# Interface replacements in an antibody Fv against a Comamonadaceae regulator of competence-specific genes

A loop histidine, surrounded by residues from both antibody chains, is the most distinctive feature of this site on the regulator of competence-specific genes from Comamonadaceae. Every structure and binding outcome here is computed, not measured.

Target: MTPPPASLPGLDPLARHMLARAGIHSLQELRALGSVEAYVRAQAANVHVGLPLLWSLEAVLTGQPWRQVEREHRARLLRALACTPRQACARTSKTIAARA

Starting design: VH: DVQLQESGPSLVKPSQTLSLTCSVTGDLIRFTNSSWIRKFPGNRLEYMGFVTLRGEAFYNPSLKSRISITRDTSKNQYYLDLNSVTTEDTATYYCANSIFEYWGQGTLVTVSA VL: DIVLTQSPATLSVTPGNSVSLSCRASQSDIRFLHWYQQKSHESPRLLIKYVSQRVSGIPSRFSGSGSGTDFTLSINSVETEDFGMYFCQQSETRTVTFGGGTKLEIK

Numbering runs sequentially along each chain; binder residues are marked VH or VL, and unmarked residues belong to the target. The histidine is His48. In the starting complex, VL also covers the helical residues Leu14, His17, Met18 and Arg21, while VH reaches Tyr39, Gln43, Leu78 and Leu81. Each mutant is made from, and compared with, the best design so far, and its replacements are kept only where stated.

Mutant 1. Leucine in place of VH Phe50, isoleucine in place of VH Leu53, tyrosine in place of VL Phe32 and glutamate in place of VL Ser91 weaken the predicted association. VL Tyr32 and VL Glu91 hydrogen-bond to His17 and His48, respectively. However, VH Leu50 loses the contact with Val47, and bonds from VH Asn33 to Gln43 and VL Glu92 to His17 disappear, which may outweigh the gains.

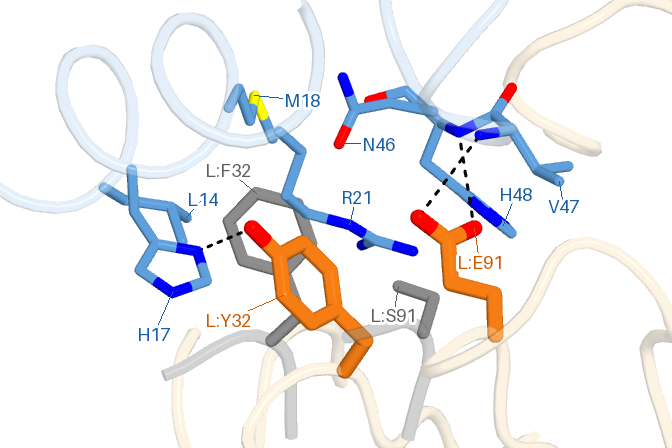
Tyrosine at VL 32 and glutamate at VL 91 near His17, Arg21 and His48, with old side chains gray, new ones orange and target residues blue. Here and below, any dashes link polar atoms that lie close in one sampled model; the description keeps to bonds found in a majority of the models.

Mutant 2. With glutamine in place of VH Phe100 and aspartate in place of VH Glu101, the modelled complex is tighter, and both are kept. The glutamine only grazes Val47 and His48, where the ring previously packed, and neither acid at VH 101 makes steady target contact. The contacts do not explain the gain.

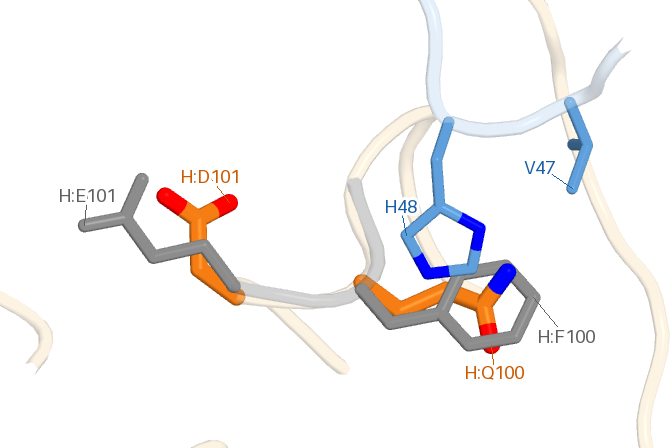
Glutamine at VH 100 and aspartate at VH 101, with Val47 and His48.

Mutant 3. Glutamine in place of VH Asn33, with histidine in place of VL Glu92, is predicted to disfavor binding. The longer amide keeps its bond to the Gln43 backbone but exchanges Val47 for the backbones of Asn46 and Val49. VL His92 bonds to Arg21 through its backbone, while the glutamate's bond to His17 is lost. Either replacement could be responsible.

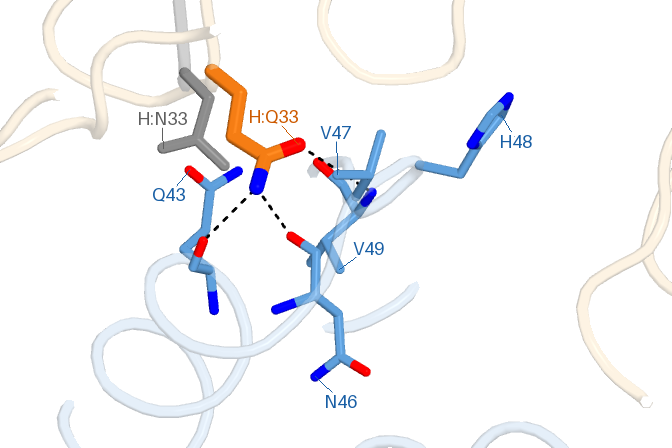
Glutamine at VH 33, with Gln43, Asn46, Val47 and Val49.

Mutant 4. Aspartate in place of VH Asn33 and glutamine in place of VL Tyr50 appear to hurt predicted binding. The binder shifts, and the aspartate bonds to His48 instead of the Gln43 and Val47 backbones. VL Gln50 retains Leu14 but loses Met18 and His48. Unlike asparagine, charged aspartate cannot donate hydrogen bonds to backbone carbonyls, which may contribute to the shift.

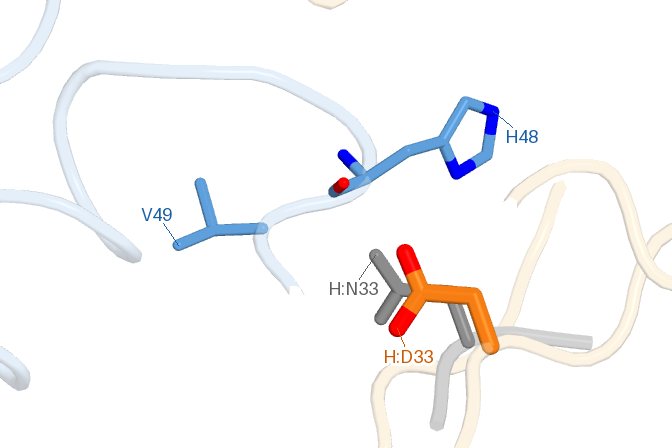
Aspartate at VH 33, with His48 and Val49, and the old binder overlaid on the new pose.

Mutant 5. Valine in place of VH Arg54 leaves the predicted association about the same. A salt bridge to Glu37 and packing against Val40, Thr84 and Pro85 give way to contact with Arg86, while VH Asn33 gains a bond to the Asn46 backbone. The salt bridge seems dispensable.

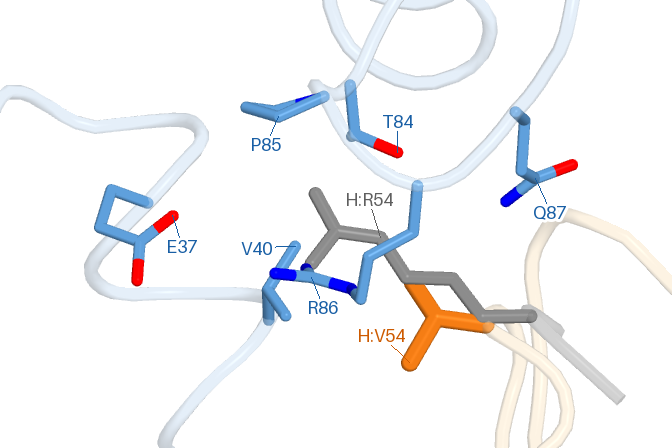
Valine at VH 54, with Glu37, Val40 and Arg86.

Mutant 6. With tyrosine in place of VH Phe50, glycine in place of VH Arg54, tryptophan in place of VH Phe58 and serine in place of VL Phe32, the modelled complex is far weaker. The binder cannot be placed reliably, so its new contacts are unknown. Removing the VL ring that covered Leu14, His17, Met18 and Asn46 is one plausible cost.

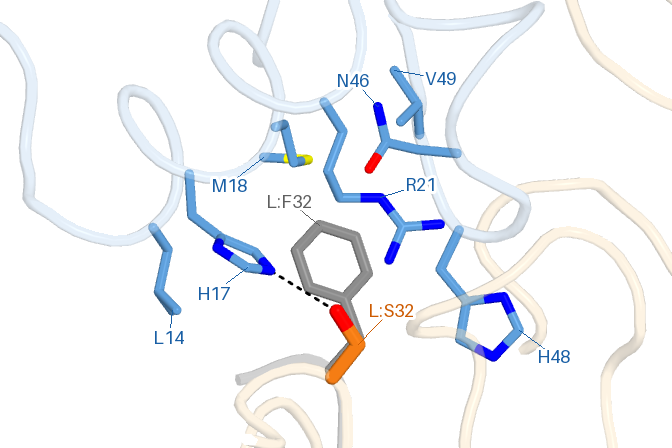
Serine at VL 32, with Leu14, His17, Met18 and Asn46.

Mutant 7. Leucine in place of VH Asn33, phenylalanine in place of VH Leu53, asparagine in place of VL Arg31 and lysine in place of VL Tyr50 strongly disfavor predicted binding. No dependable arrangement emerges. Leucine cannot reproduce the asparagine's bonds to the target backbone, and lysine puts charge where a ring met Leu14 and Met18; both may matter.

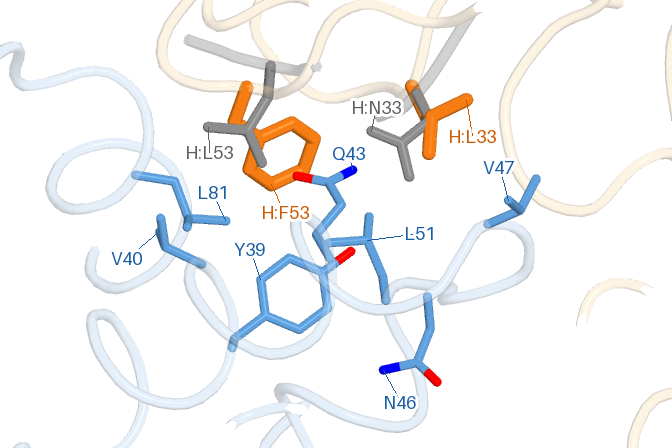
Phenylalanine at VH 53 and leucine at VH 33, with Tyr39, Gln43 and Val47.

Mutant 8. Asparagine in place of VH Arg54 appears neutral for predicted binding. Like valine, it gives up Glu37 and rests against Arg86. New bonds from the VH Arg30 and VH Leu53 backbones to Gln87, and from VH Asn33 to Asn46, may compensate.

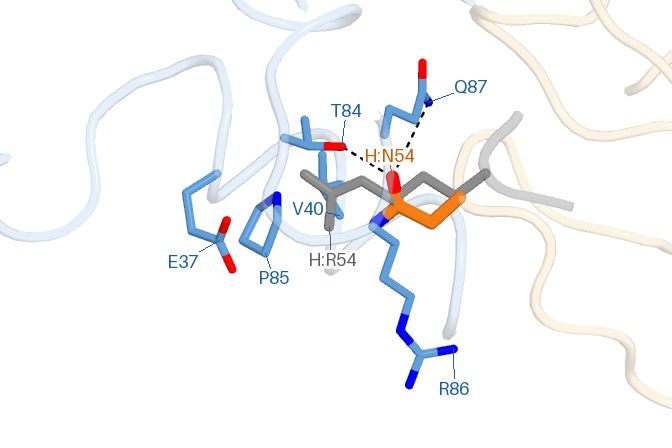
Asparagine at VH 54, with Glu37, Arg86 and Gln87.

Mutant 9. Leucine in place of VH Phe31 and valine in place of VL Arg31 leave the computed association essentially unchanged. The leucine still meets Leu78, Leu81 and Ala82, although the backbone bond to Tyr39 is lost, and the valine still touches His17. The hydrophobic patch around Leu81 seems to accept an aliphatic side chain as well as a ring.

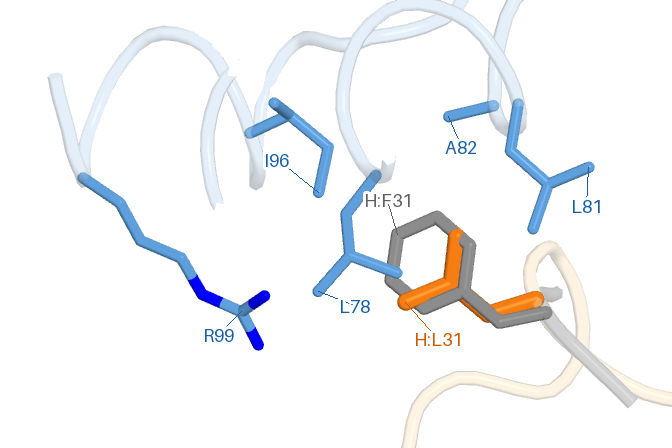
Leucine at VH 31, with Leu78, Leu81 and Ala82.

Mutant 10. With leucine in place of VH Phe50, tyrosine in place of VH Arg54, valine in place of VL Phe32 and serine in place of VL His34, the modelled complex is weaker. The binder shifts, and VH Tyr54 lies against Val40, Arg86 and Gln87. VH Leu50 scarcely reaches Val47, VL Val32 retains only Leu14, and VL Ser34 loses His48, suggesting that these smaller residues underfill the interface.

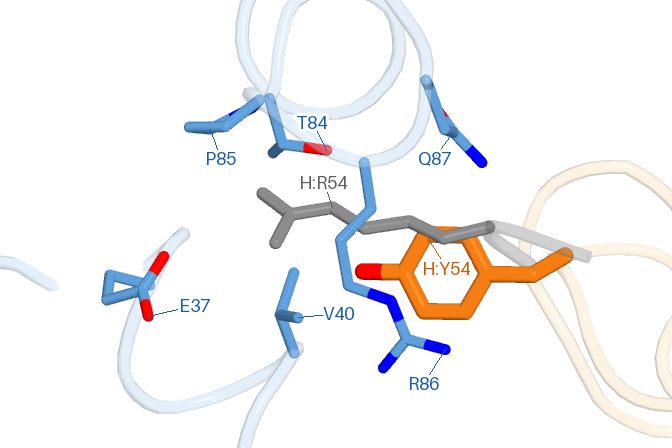
Tyrosine at VH 54, with Val40, Arg86 and Gln87.

Mutant 11. Glycine in place of VL Thr93 favors predicted binding and is carried forward. The threonine only brushes Ala45 and Asn46, whereas the glycine forms a backbone-to-backbone hydrogen bond with Val47. Glycine's flexibility probably lets CDR-L3 fit the target loop more closely. VH Asn33 and VH Ile99 also gain bonds to that loop, although VL Tyr50 loses its hold on Met18 and the His48 backbone.

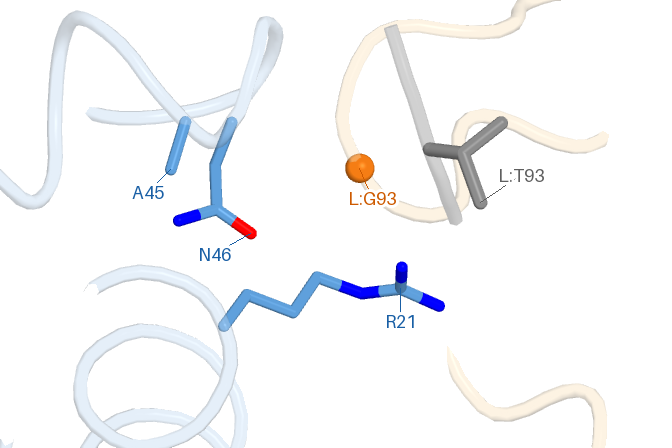
Glycine at VL 93, with Arg21, Ala45 and Asn46.

Mutant 12. Lysine in place of VL Arg31 seems to make little difference to computed binding. It preserves the positive charge and the contact with His17 but loses Leu14, and VL Tyr50 disengages from His48. These losses apparently cost little.

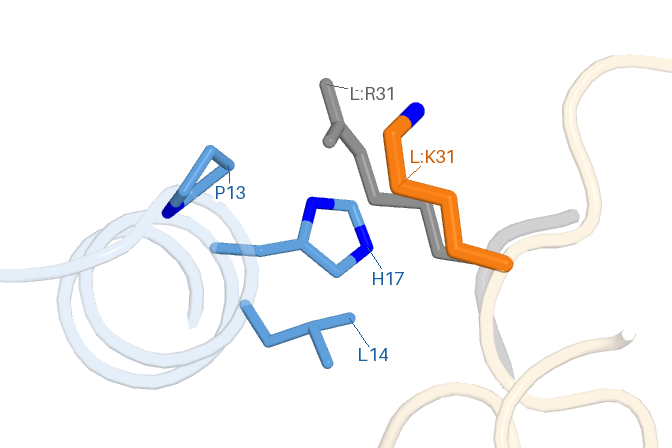
Lysine at VL 31, with Pro13, Leu14 and His17.

Mutant 13. Tryptophan in place of VH Phe50, with leucine in place of each of VH Phe58, VL Arg31 and VL Arg94, greatly weakens the predicted association. The tryptophan extends beyond Val47 to Gln43, Ala44 and Asn46, but VL Leu94 loses the arginine's bond to the Ala44 backbone. Bonds from VH to Tyr39, Asn46 and His48 also disappear. Broader packing apparently fails to offset the disrupted hydrogen bonding.

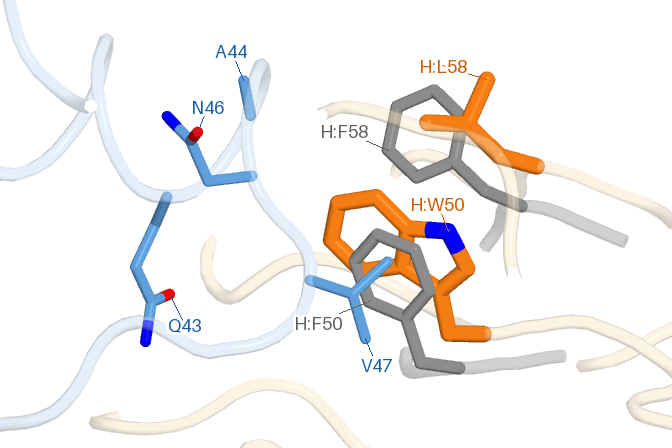
Tryptophan at VH 50 and leucine at VH 58, with Gln43, Ala44 and Val47.

Mutant 14. With tyrosine in place of VH Arg54 and phenylalanine in place of VL Arg94, the modelled complex is far weaker, and its geometry is uncertain. The arginines previously engaged Glu37 and the Ala44 backbone, respectively. Because VH 54 tolerates valine and asparagine, VL 94 is the likelier cause, although a bulky tyrosine could also interfere.

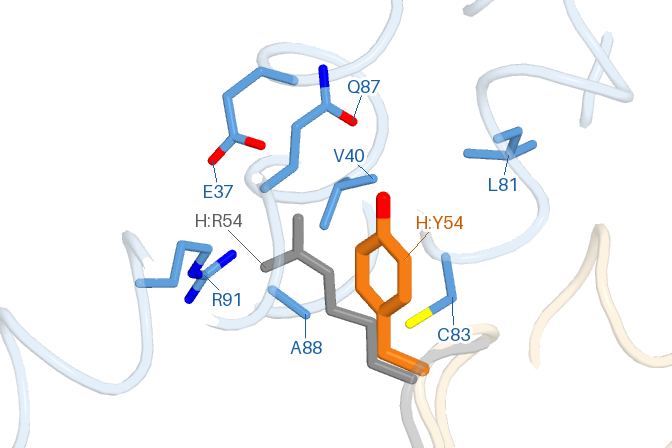
Tyrosine at VH 54, overlaid on the earlier design's pose, with Glu37, Val40 and Gln87.

Mutant 15. Asparagine in place of VH Ser98 and alanine in place of VL Phe32 strongly disfavor predicted binding. The asparagine preserves the bond to the Val49 backbone, but the alanine loses the ring's contacts with Leu14, His17, Met18 and His48. That lost packing is a likely cause, though VH Phe31 and VH Asn33 also lose hydrogen bonds and neither replacement is tested alone.

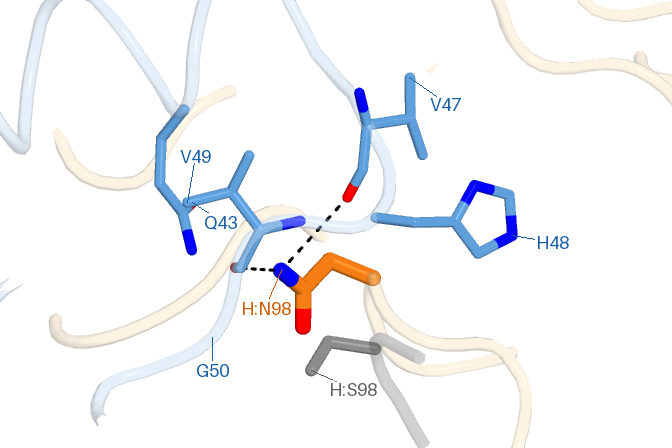
Asparagine at VH 98, with Val47, His48 and Val49.

Mutant 16. Tryptophan in place of VH Ser34, valine in place of VH Leu53, phenylalanine in place of VH Gln100 and isoleucine in place of VL Val51 appear to help predicted binding, and all are kept. The restored ring packs against Val47 and His48, and VL Ser91 gains a bond to His48. VH Val53 retains Gln43 and Leu81 but releases Tyr39 and Val40. VH Trp34 and VL Ile51 make no steady target contact. Closer enclosure of His48 may contribute, but no single replacement can be credited.

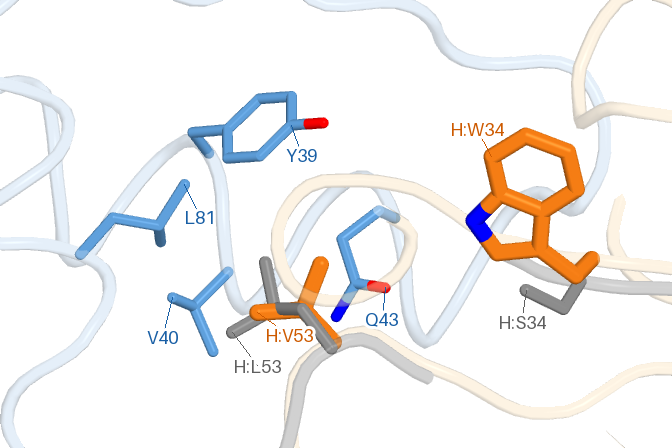
Valine at VH 53 and tryptophan at VH 34, with Tyr39, Gln43 and Leu81.

Mutant 17. Valine in place of VH Phe31, tyrosine in place of both VH Phe50 and VH Val53, and phenylalanine in place of VL Arg94 greatly weaken the predicted association. The resulting geometry is too uncertain to interpret. Valine may be too short for the patch formed by Leu51, Leu78, Leu81 and Ala82, and a phenylalanine side chain cannot hydrogen-bond to Ala44.

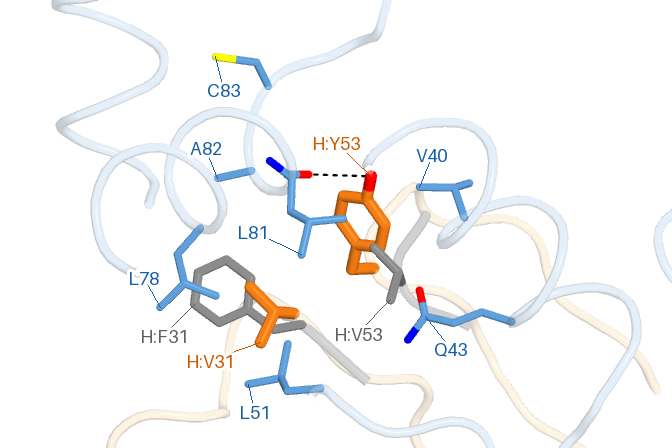
Valine at VH 31 and tyrosine at VH 53, with Gln43, Leu78 and Leu81.

Mutant 18. With phenylalanine in place of VH Leu28, arginine in place of VL Tyr50, and proline in place of both VL Ser91 and VL Arg94, the modelled complex is weaker. VH 28 still makes no steady contact, and VL Arg50 keeps Leu14 but loses His48. The prolines, which cannot donate hydrogen bonds, forfeit those to His48 and Ala44, plausibly loosening the grip of CDR-L3.

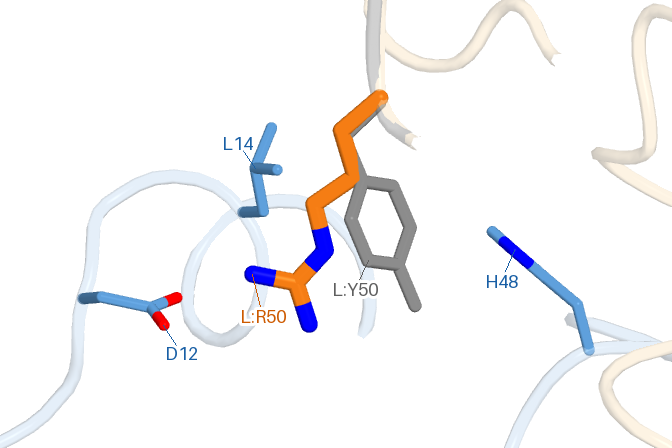
Arginine at VL 50, with Asp12, Leu14 and His48.

## Final design and target preferences

Mutant 16 is the best overall and is predicted to bind far better than the start, with a confidently modelled interface. It differs from the start by VH Trp34, VH Val53, VH Asp101, VL Ile51 and VL Gly93.

Final design: VH: DVQLQESGPSLVKPSQTLSLTCSVTGDLIRFTNWSWIRKFPGNRLEYMGFVTVRGEAFYNPSLKSRISITRDTSKNQYYLDLNSVTTEDTATYYCANSIFDYWGQGTLVTVSA VL: DIVLTQSPATLSVTPGNSVSLSCRASQSDIRFLHWYQQKSHESPRLLIKYISQRVSGIPSRFSGSGSGTDFTLSINSVETEDFGMYFCQQSEGRTVTFGGGTKLEIK

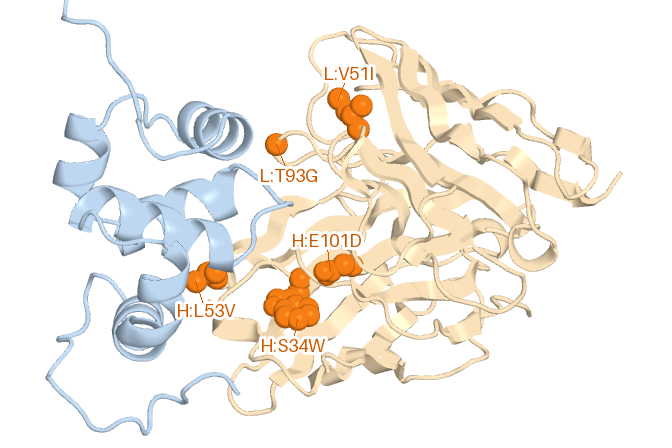
The final complex, with the target pale blue, the binder pale orange and side chains that differ from the start as orange spheres.

The predictions favor a binder that surrounds Val47 and His48 with rings and hydrogen-bonds to the nearby backbone. VH Phe50, VH Phe100, VL His34 and VL Tyr50 supply packing, along with VH Ile99, while VL Phe32 spans from His48 to the helix bearing Leu14, His17 and Met18. Short polar side chains suit VH 33, VH 98 and VL 91, and arginine at VL 94 bonds to the Ala44 backbone. Glycine at VL 93 is the only replacement that improves predicted binding when tested alone. The patch around Leu81 accepts phenylalanine or leucine at VH 31 and leucine or valine at VH 53, while VH 54 and VL 31 do not appear to need arginine.

The predictions disfavor combinations that shrink VL Phe32, remove hydrogen-bond donors at VH 33 or VL 94, or replace VH Phe50 or VL Tyr50. None of these changes is tested alone, so their individual costs remain inferred.